Mutating a minibinder against a plant BRCT domain

The target is a BRCT domain-containing protein from flowering plants (Mesangiospermae), possibly a single domain of it: MTEGSSPAKTFVGVRFLLLGFDPFDEHQVRSKLVDCGGEDVAYYSPNCTHVIVDKIVYDDPVCVAARNDAKTLVTALWVHHSFDVGLPIDPTSALLEAGDLFH

The starting design is a minibinder of 87 residues: SKEEKLRKYKERLKEIIKLLKEGKKKEAAKKGKELIKELVKAGDVEILEEMVKEVNKYINEEKGISYAIYKIADDMKKAAFMLIAAQ

Predicted structure:
């Protein structure tokens, strides 16, 4: 079907902050985001839309702060799956669990 | 002054980068942790933002720096995020 098919715009409008990744995972995730229209904010600002972490731990201060500041909090799986589908999937989502595009 | 503090923080980061280039990763990590603690304690969001920009500049402009610089950058970004989000 599509292997990153068309001029990908999957992440246009996504202004993201990556936290807690090792360099290899970070590079892979950043590449998908940037190649598909995302903007790496590098440091947090009110313009940030997405905080992307290696693992969501409910009580972790980073995760608490993202929720309290109403930022979309997701992991690398959201990035990889959205990239595969070609559109930003629902972060909380039965779509991740639907299986149509992810098995 | 704020300008003087920022200059001193940048000098400390430069020392950390030198240690990394010399292969002294454990010492660099220790000094990085101490620098970040002081930046958070000072609570000056503008200075912390400038320091994140400075460390990213080293990452982008200088090849061959140890992967340990990424850990320092990550910790500094987390610190900035939590400090700014607390306001």
């Amino acid at each position: 079907m599509t292997e990153g098919s068309s001029p990908a715009k999957t992440f246009v409008g996504v202004r993201f902050l990556l936290l807690g990744f090792d360099p290899f995972d970070e590079h892979q995730v950043r590449s998908k985001l940037v190649d598909c229209g995302g903007e790496d904010v590098a440091y947090y600002s009110p313009n940030c839309t997405h905080v992307i972490v290696d693992k969501i731990v409910y009580d972790d201060p980073v995760c608490v702060a993202a929720r309290n500041d109403a930022k979309t909090l997701v992991t690398a799986l959201w990035v990889h799956h959205s990239f595969d589908v070609g559109l930003p999937i629902d972060p909380t989502s039965a779509l991740l669990e639907a299986g149509d595009l992810f098995h | 002054s704020k300008e003087e503090k920022l200059r001193k923080y940048k000098e400390r980061l430069k020392e950390i980068i030198k240690l990394l280039k010399e292969g002294k990763k454990k010492e660099a990590a220790k000094k990085g942790k101490e620098l970040i603690k002081e930046l958070v304690k000072a609570g000056d969001v503008e200075i912390l933002e400038e320091m994140v920009k400075e460390v990213n500049k080293y990452i982008n402009e200088e090849k061959g720096i140890s992967y340990a610089i990424y850990k320092i950058a990550d910790d500094m970004k987390k610190a900035a995020f939590m400090l700014i989000a607390a306001q």

The site takes in the target's strand residues L17 to L19, the loop at G20, and a helix bearing P23, F24, E26, H27 and R30. It continues over a loop from D40 to Y44 and a mostly helical stretch from D60 to D69. The binder meets it with helices 3 and 4, the first lying against target Y43 and the second reaching from target P23 to Y44.

All structures and outcomes here come from computation, and none has been measured. Each variant is made from the reference, the best design so far, and is compared with it. Mutations are always in the binder.

1. Is the Y67→D + D74→F + F81→W variant predicted to be the better binder? In the starting design, Y67 rests on target P23, D74 hydrogen-bonds to the backbone of target G20, and F81 nestles among the target's L17, L19, Y44, V51, V62, A65 and A66. No, it is predicted to be far worse, and the starting design remains the reference. The variant cannot be placed on the target with confidence. Losing a ring, losing a hydrogen bond and crowding a hydrophobic pocket could each contribute, but they cannot be separated here.

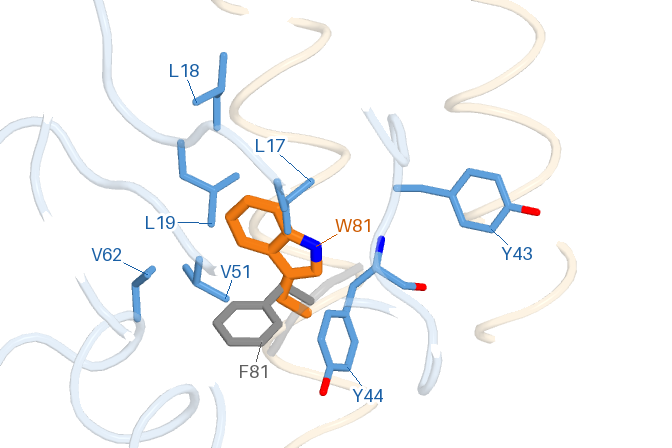
F81→W laid onto the earlier pose, with the old side chain gray, the new one orange, and target residues including L17, L19, Y44 and V62 blue. In every panel, a dashed line is a polar contact in that particular model; the discussion ignores those that don't recur across predictions.

2. Does N56→T + Y67→L + I84→R favour binding or disfavour it? Binder N56 grazes target A42, while Y67 and I84 lie against the target's P23 and Y44, respectively. The prediction is that it disfavours binding, so the reference stays. No reliable arrangement of the complex emerges. Poorer packing at 67 or 84 is plausible, though no one mutation can be blamed.

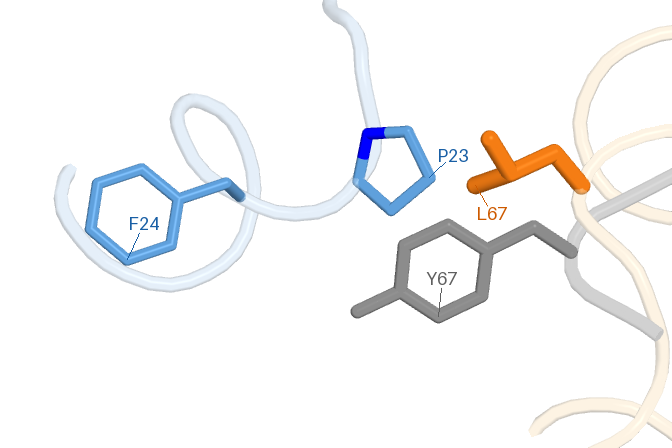
Y67→L beside target P23 and F24.

3. Would E49→A + V52→E + M82→Q help or hurt the interaction? Binder E49 and V52 both lean on target Y43, and M82 on target P61. It is predicted to hurt badly, and none of these mutations is kept. The binder's position becomes uncertain. Perhaps trimming one side chain and making two greasy ones polar removes too much nonpolar contact.

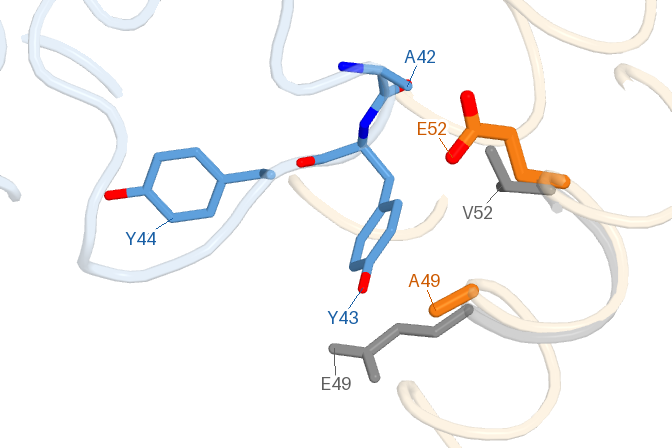
E49→A + V52→E laid onto the earlier pose, near target A42, Y43 and Y44.

4. Is I84→V, which shortens a side chain touching target Y44, predicted to give the better binder? No, it comes out comparable, and the reference keeps isoleucine. Valine still reaches Y44, which suggests that the extra carbon adds little.

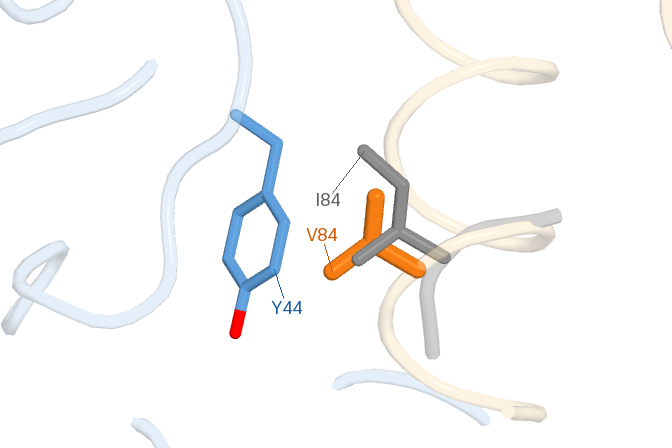
I84→V beside target Y44.

5. Does D74→H favour binding or disfavour it, given the aspartate's hydrogen bond to the backbone of target G20? It is computed to disfavour binding, and D74 stays. There is no dependable pose to inspect. A compact carboxylate is a good acceptor for a backbone NH, and the bulkier histidine ring probably cannot reproduce that geometry.

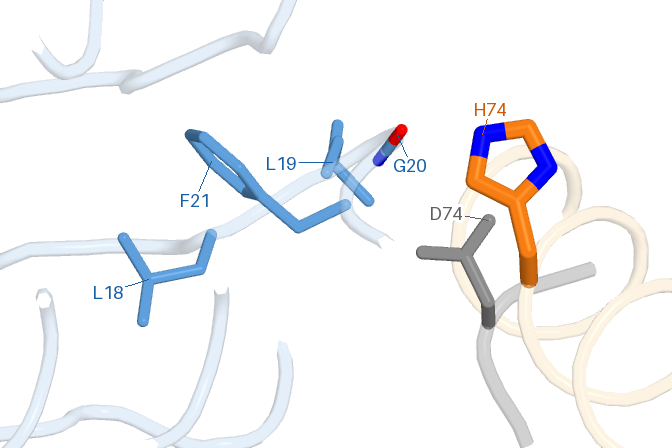
D74→H near target L18, L19, G20 and F21.

6. Would A80→N help or hurt, at a helix 4 position where alanine has no consistent contact with the target? It is predicted to help, and this variant becomes the reference. The asparagine lies against target Y44 and hydrogen-bonds to its backbone. The likely benefit is that a longer, polar side chain reaches a partner unavailable to a methyl group.

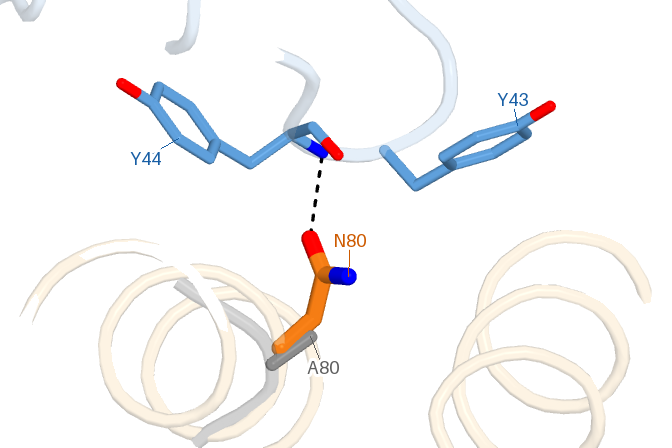
A80→N beside target Y43 and Y44.

7. Is F81→V predicted to bind better, when it removes the ring seated among the target's L17, L19, Y44, V51, V62, A65 and A66? No, it is predicted to be about the same, and F81 is retained. Of those neighbours, valine keeps only Y44. The contacts do not explain why losing so much packing costs so little.

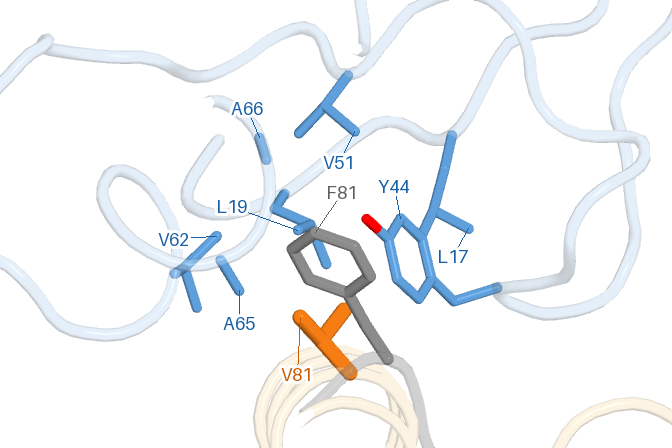
F81→V with target L17, L19, Y44, V51, V62, A65 and A66.

8. Does F81→W, which puts a larger ring in that same hydrophobic pocket, favour binding or disfavour it? It strongly disfavours it in the prediction, and the reference is unchanged. The binder no longer settles convincingly on the site. Since valine is tolerated, the pocket seems to have a size limit, with overfilling much costlier than underfilling.

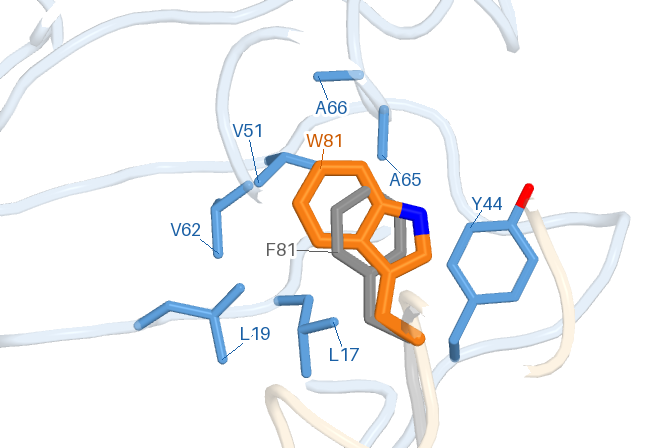
F81→W with target residues including L19, Y44, V62 and A65.

9. Would E49→Q + K78→R + A85→R help or hurt? Binder E49 touches target Y43, K78 lies on target L19 and V62, and A85 on target A65 and D69. The combination is predicted to help, and all three mutations join the reference. Q49 stays on Y43, R78 only brushes L19, and R85 rests on target P61. Helix 3 also gains contacts: V52 meets target A42, while N56 and N60 hydrogen-bond to target D40 and R30, respectively. Meanwhile binder N80 lets go of target Y44, and F81 of target L17. The fuller engagement of helix 3 may explain the gain, as may added positive charge near acidic target residues, but no single mutation can take the credit.

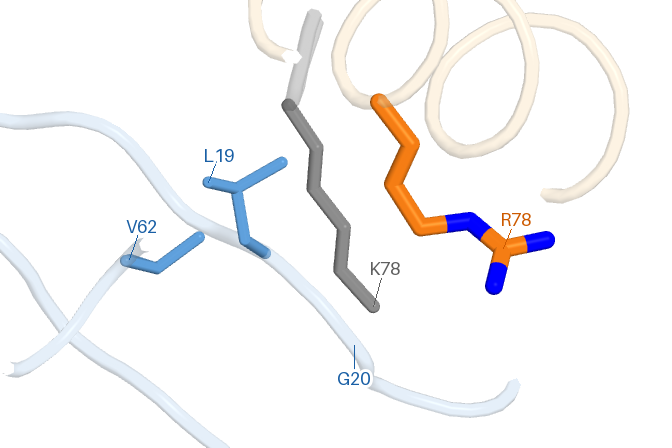
K78→R near target L19, G20 and V62.

10. Is Y70→L predicted to make a better binder? In the reference, this tyrosine lies across the target's P23, E26 and H27, and hydrogen-bonds to H27. No, the prediction is far worse, and Y70 stays. The variant has no trustworthy placement. Leucine offers neither a flat ring nor a hydroxyl, and this target helix may call for both.

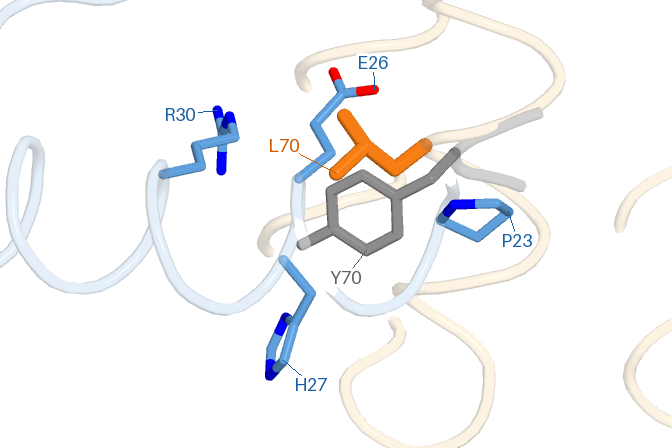
Y70→L laid onto the earlier pose, with target P23, E26, H27 and R30.

11. Does Y67→H favour binding or disfavour it, now that the tyrosine sits against target F24 and H27? It is predicted to disfavour binding heavily and is dropped. The binder shifts, with histidine touching target P23. Binder N56, N60 and Y70 lose their hydrogen bonds, and K77 comes near the like charge of target R30. Binder N80 regains the backbone of target Y44 and R85 meets target A65, apparently without compensating. The larger ring may help hold the whole interface in register.

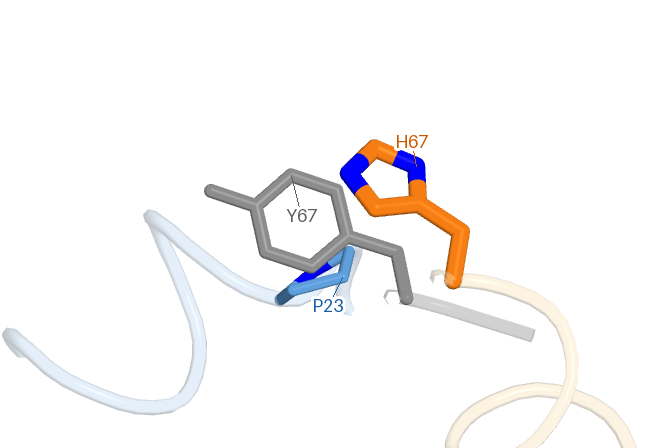
Y67→H beside target P23, with the old binder laid onto the new pose.

12. Would Q49→V help or hurt, where the glutamine rests on target Y43? It is predicted to hurt greatly, so Q49 remains. Valine still touches Y43, but farther along helix 3, V52, N56 and N60 lose their contacts with the target's A42, D40 and R30. On helix 4, R78, N80 and F81 gain contacts with the target's V62, Y44 and A66. The short, branched side chain probably changes how helix 3 sits, so the cost appears away from the mutation.

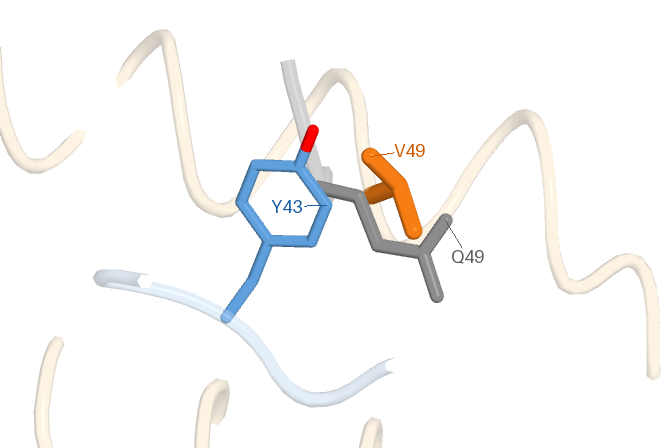
Q49→V beside target Y43.

13. Is R78→S predicted to bind better, given that the arginine only skims target L19? No, it is predicted to be far worse, and R78 is kept. The complex loses any well-defined arrangement, which so light a contact does not explain. The positive charge may matter, or serine may weaken helix 4, being a poorer helix former.

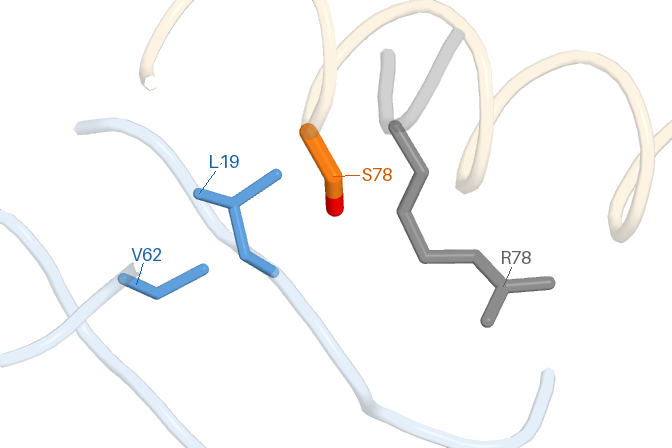
R78→S near target L19 and V62.

14. Does N56→T alone favour binding or disfavour it, when the asparagine hydrogen-bonds to target D40? It is predicted to favour binding, and the variant becomes the reference. Threonine fits against target D40 and A42, while binder R85 leaves target P61 for a salt bridge with target D69. The packing and the new charge pair plausibly outweigh the lost hydrogen bond. This mutation also appears in variant 2, on an earlier reference, so a losing combination need not condemn each of its members.

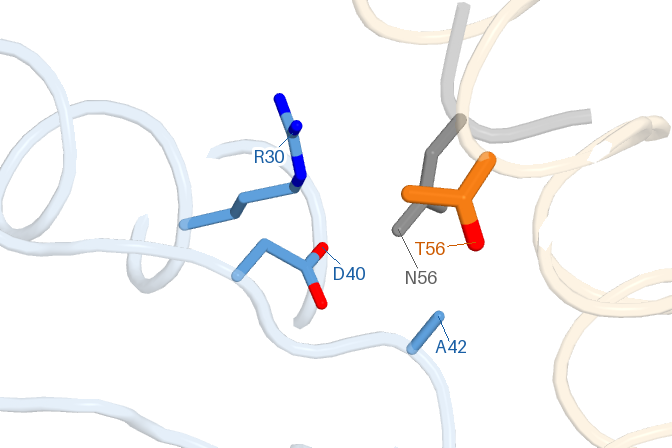
N56→T with target R30, D40 and A42.

15. Would Y67→A help or hurt? The tyrosine now lies on target F24 and H27 and also hydrogen-bonds to H27. It hurts severely in the prediction and is not carried forward. Alanine makes no lasting contact, binder Y70 loses target H27, and binder I59 loses target R30. New packing by V52, K77 and R78 on the target's Y43, L17 and V62 does not make up the difference. Y67 seems to support its neighbours' contacts as well as its own.

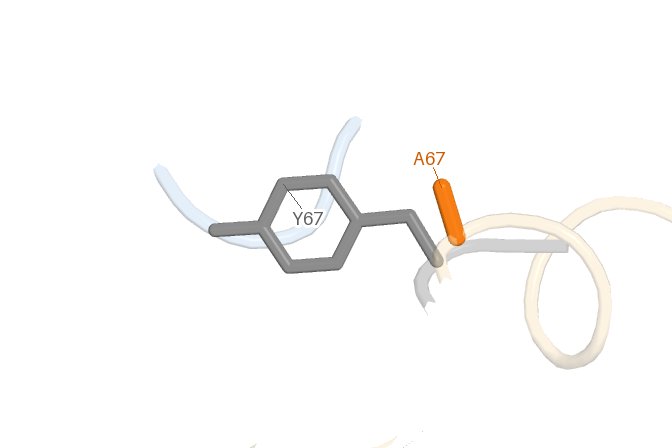
Y67→A with the old binder laid onto the new pose and no target residue near enough to draw.

16. Is N60→Q, which lengthens the side chain hydrogen-bonded to target R30, predicted to give the better binder? No, it is predicted to be far worse, and N60 stays. Glutamine scarcely meets R30, and binder V52, I59 and Y67 come off the target's A42, R30 and F24. Instead, binder Y67, R78 and N80 pick up the target's P23, V62 and Y44. Because the amide group is unchanged, reach is the likely problem.

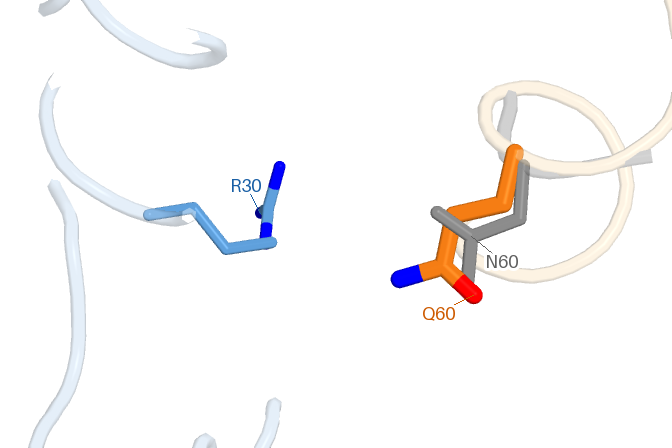
N60→Q beside target R30, with the old binder laid onto the new pose.

17. Does T56→H + D74→Y + R78→I favour binding or disfavour it? T56 sits on target D40 and A42. D74 bonds to the backbone of target G20, though close to the like charge of target E26, and R78 now forms a salt bridge with target D60. The set is predicted to disfavour binding sharply, leaving the reference as it is. No credible pose results. Added bulk at 56 and 74 and the loss of polar pairings are all possible causes.

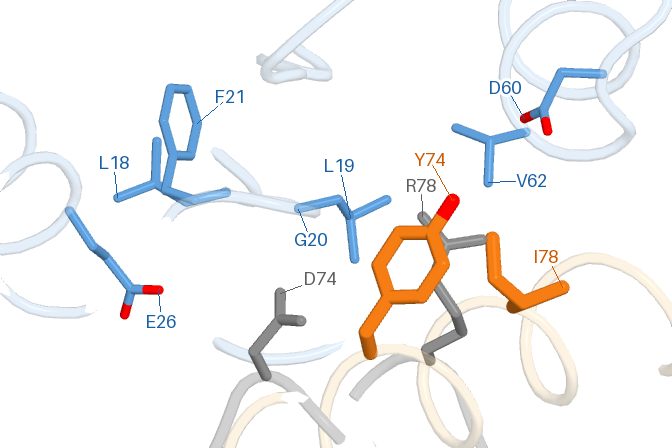
D74→Y + R78→I with target residues including L19, G20, E26 and D60.

18. Would A42→D help or hurt? This is the binder's own A42, on helix 2, and it has no regular partner on the target. Neither, really: predicted binding is about the same, and alanine is kept. The aspartate also finds no stable contact, which presumably explains the indifference.

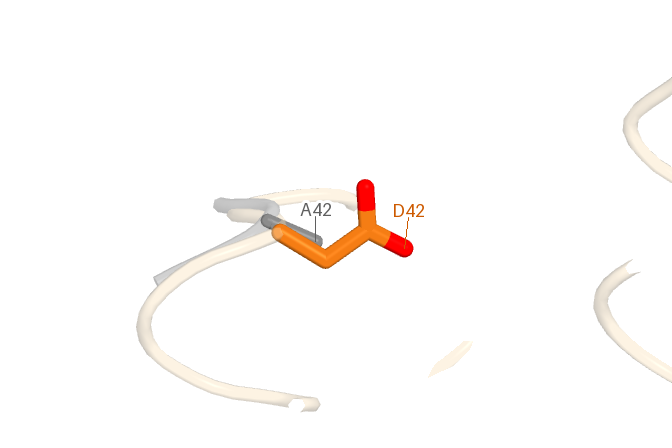
A42→D in the binder, with no target residue near enough to draw.

19. Is Y67→H predicted to bind better with T56 in place, where the tyrosine touches target F24 and H27 and hydrogen-bonds to the latter? No, it is again predicted to be far worse, and the reference stands. Histidine once more ends up on target P23. A smaller polar ring apparently cannot span the surface that tyrosine covers in either background.

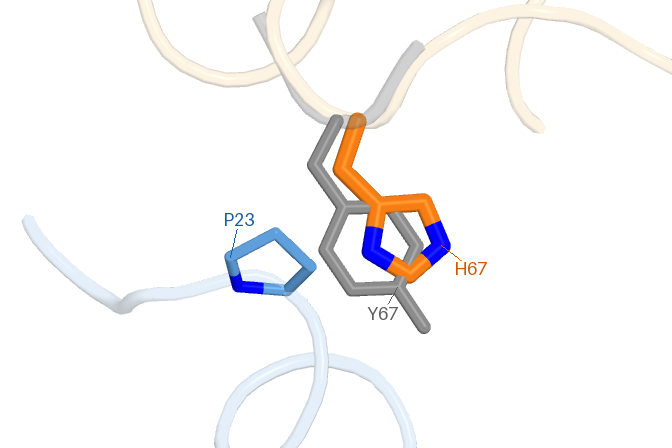
Y67→H near target P23, with the old binder laid onto the new pose.

The best design is variant 14, which carries E49→Q + N56→T + K78→R + A80→N + A85→R. It is predicted to bind far better than the start, and its interface is modelled with confidence.

Its sequence is: SKEEKLRKYKERLKEIIKLLKEGKKKEAAKKGKELIKELVKAGDVEILQEMVKEVTKYINEEKGISYAIYKIADDMKRANFMLIRAQ

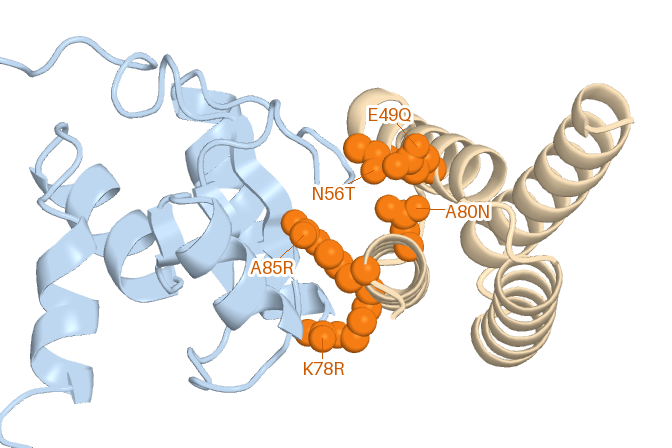
The whole final complex, with the target pale blue, the binder pale orange, and side chains that differ from the start as orange spheres.

What, then, does this target want from a binder? On helix 4, the predictions favour tyrosines at 67 and 70, whose rings cover the target helix from P23 to H27 and which both hydrogen-bond to H27. They favour aspartate at 74 for the backbone of target G20. Arginines at 78 and 85 pair with target D60 and D69, although the contribution of R85 is never isolated. Binder K77, never mutated, bonds to the backbone of target L18 and forms a salt bridge with target E26. Binder F81 and M82 supply nonpolar contact around target P61, with valine tolerated at 81 in an earlier reference.

On helix 3, the predictions favour glutamine over valine at 49 against target Y43, threonine at 56 against target D40 and A42, and the short amide of asparagine at 60 for target R30. Binder N80 is a predicted gain when introduced, yet its bond to target Y44 is absent from the best design and returns in several much poorer variants, so it seems a bad trade for the helix 3 contacts.

The predictions argue against smaller side chains at 67 or 70, histidine at 74, serine at 78, tryptophan at 81 and extra length at 60, while valine at 84 and aspartate at binder position 42 make little difference. Overall, they favour side chains that let both helices sit on the target together.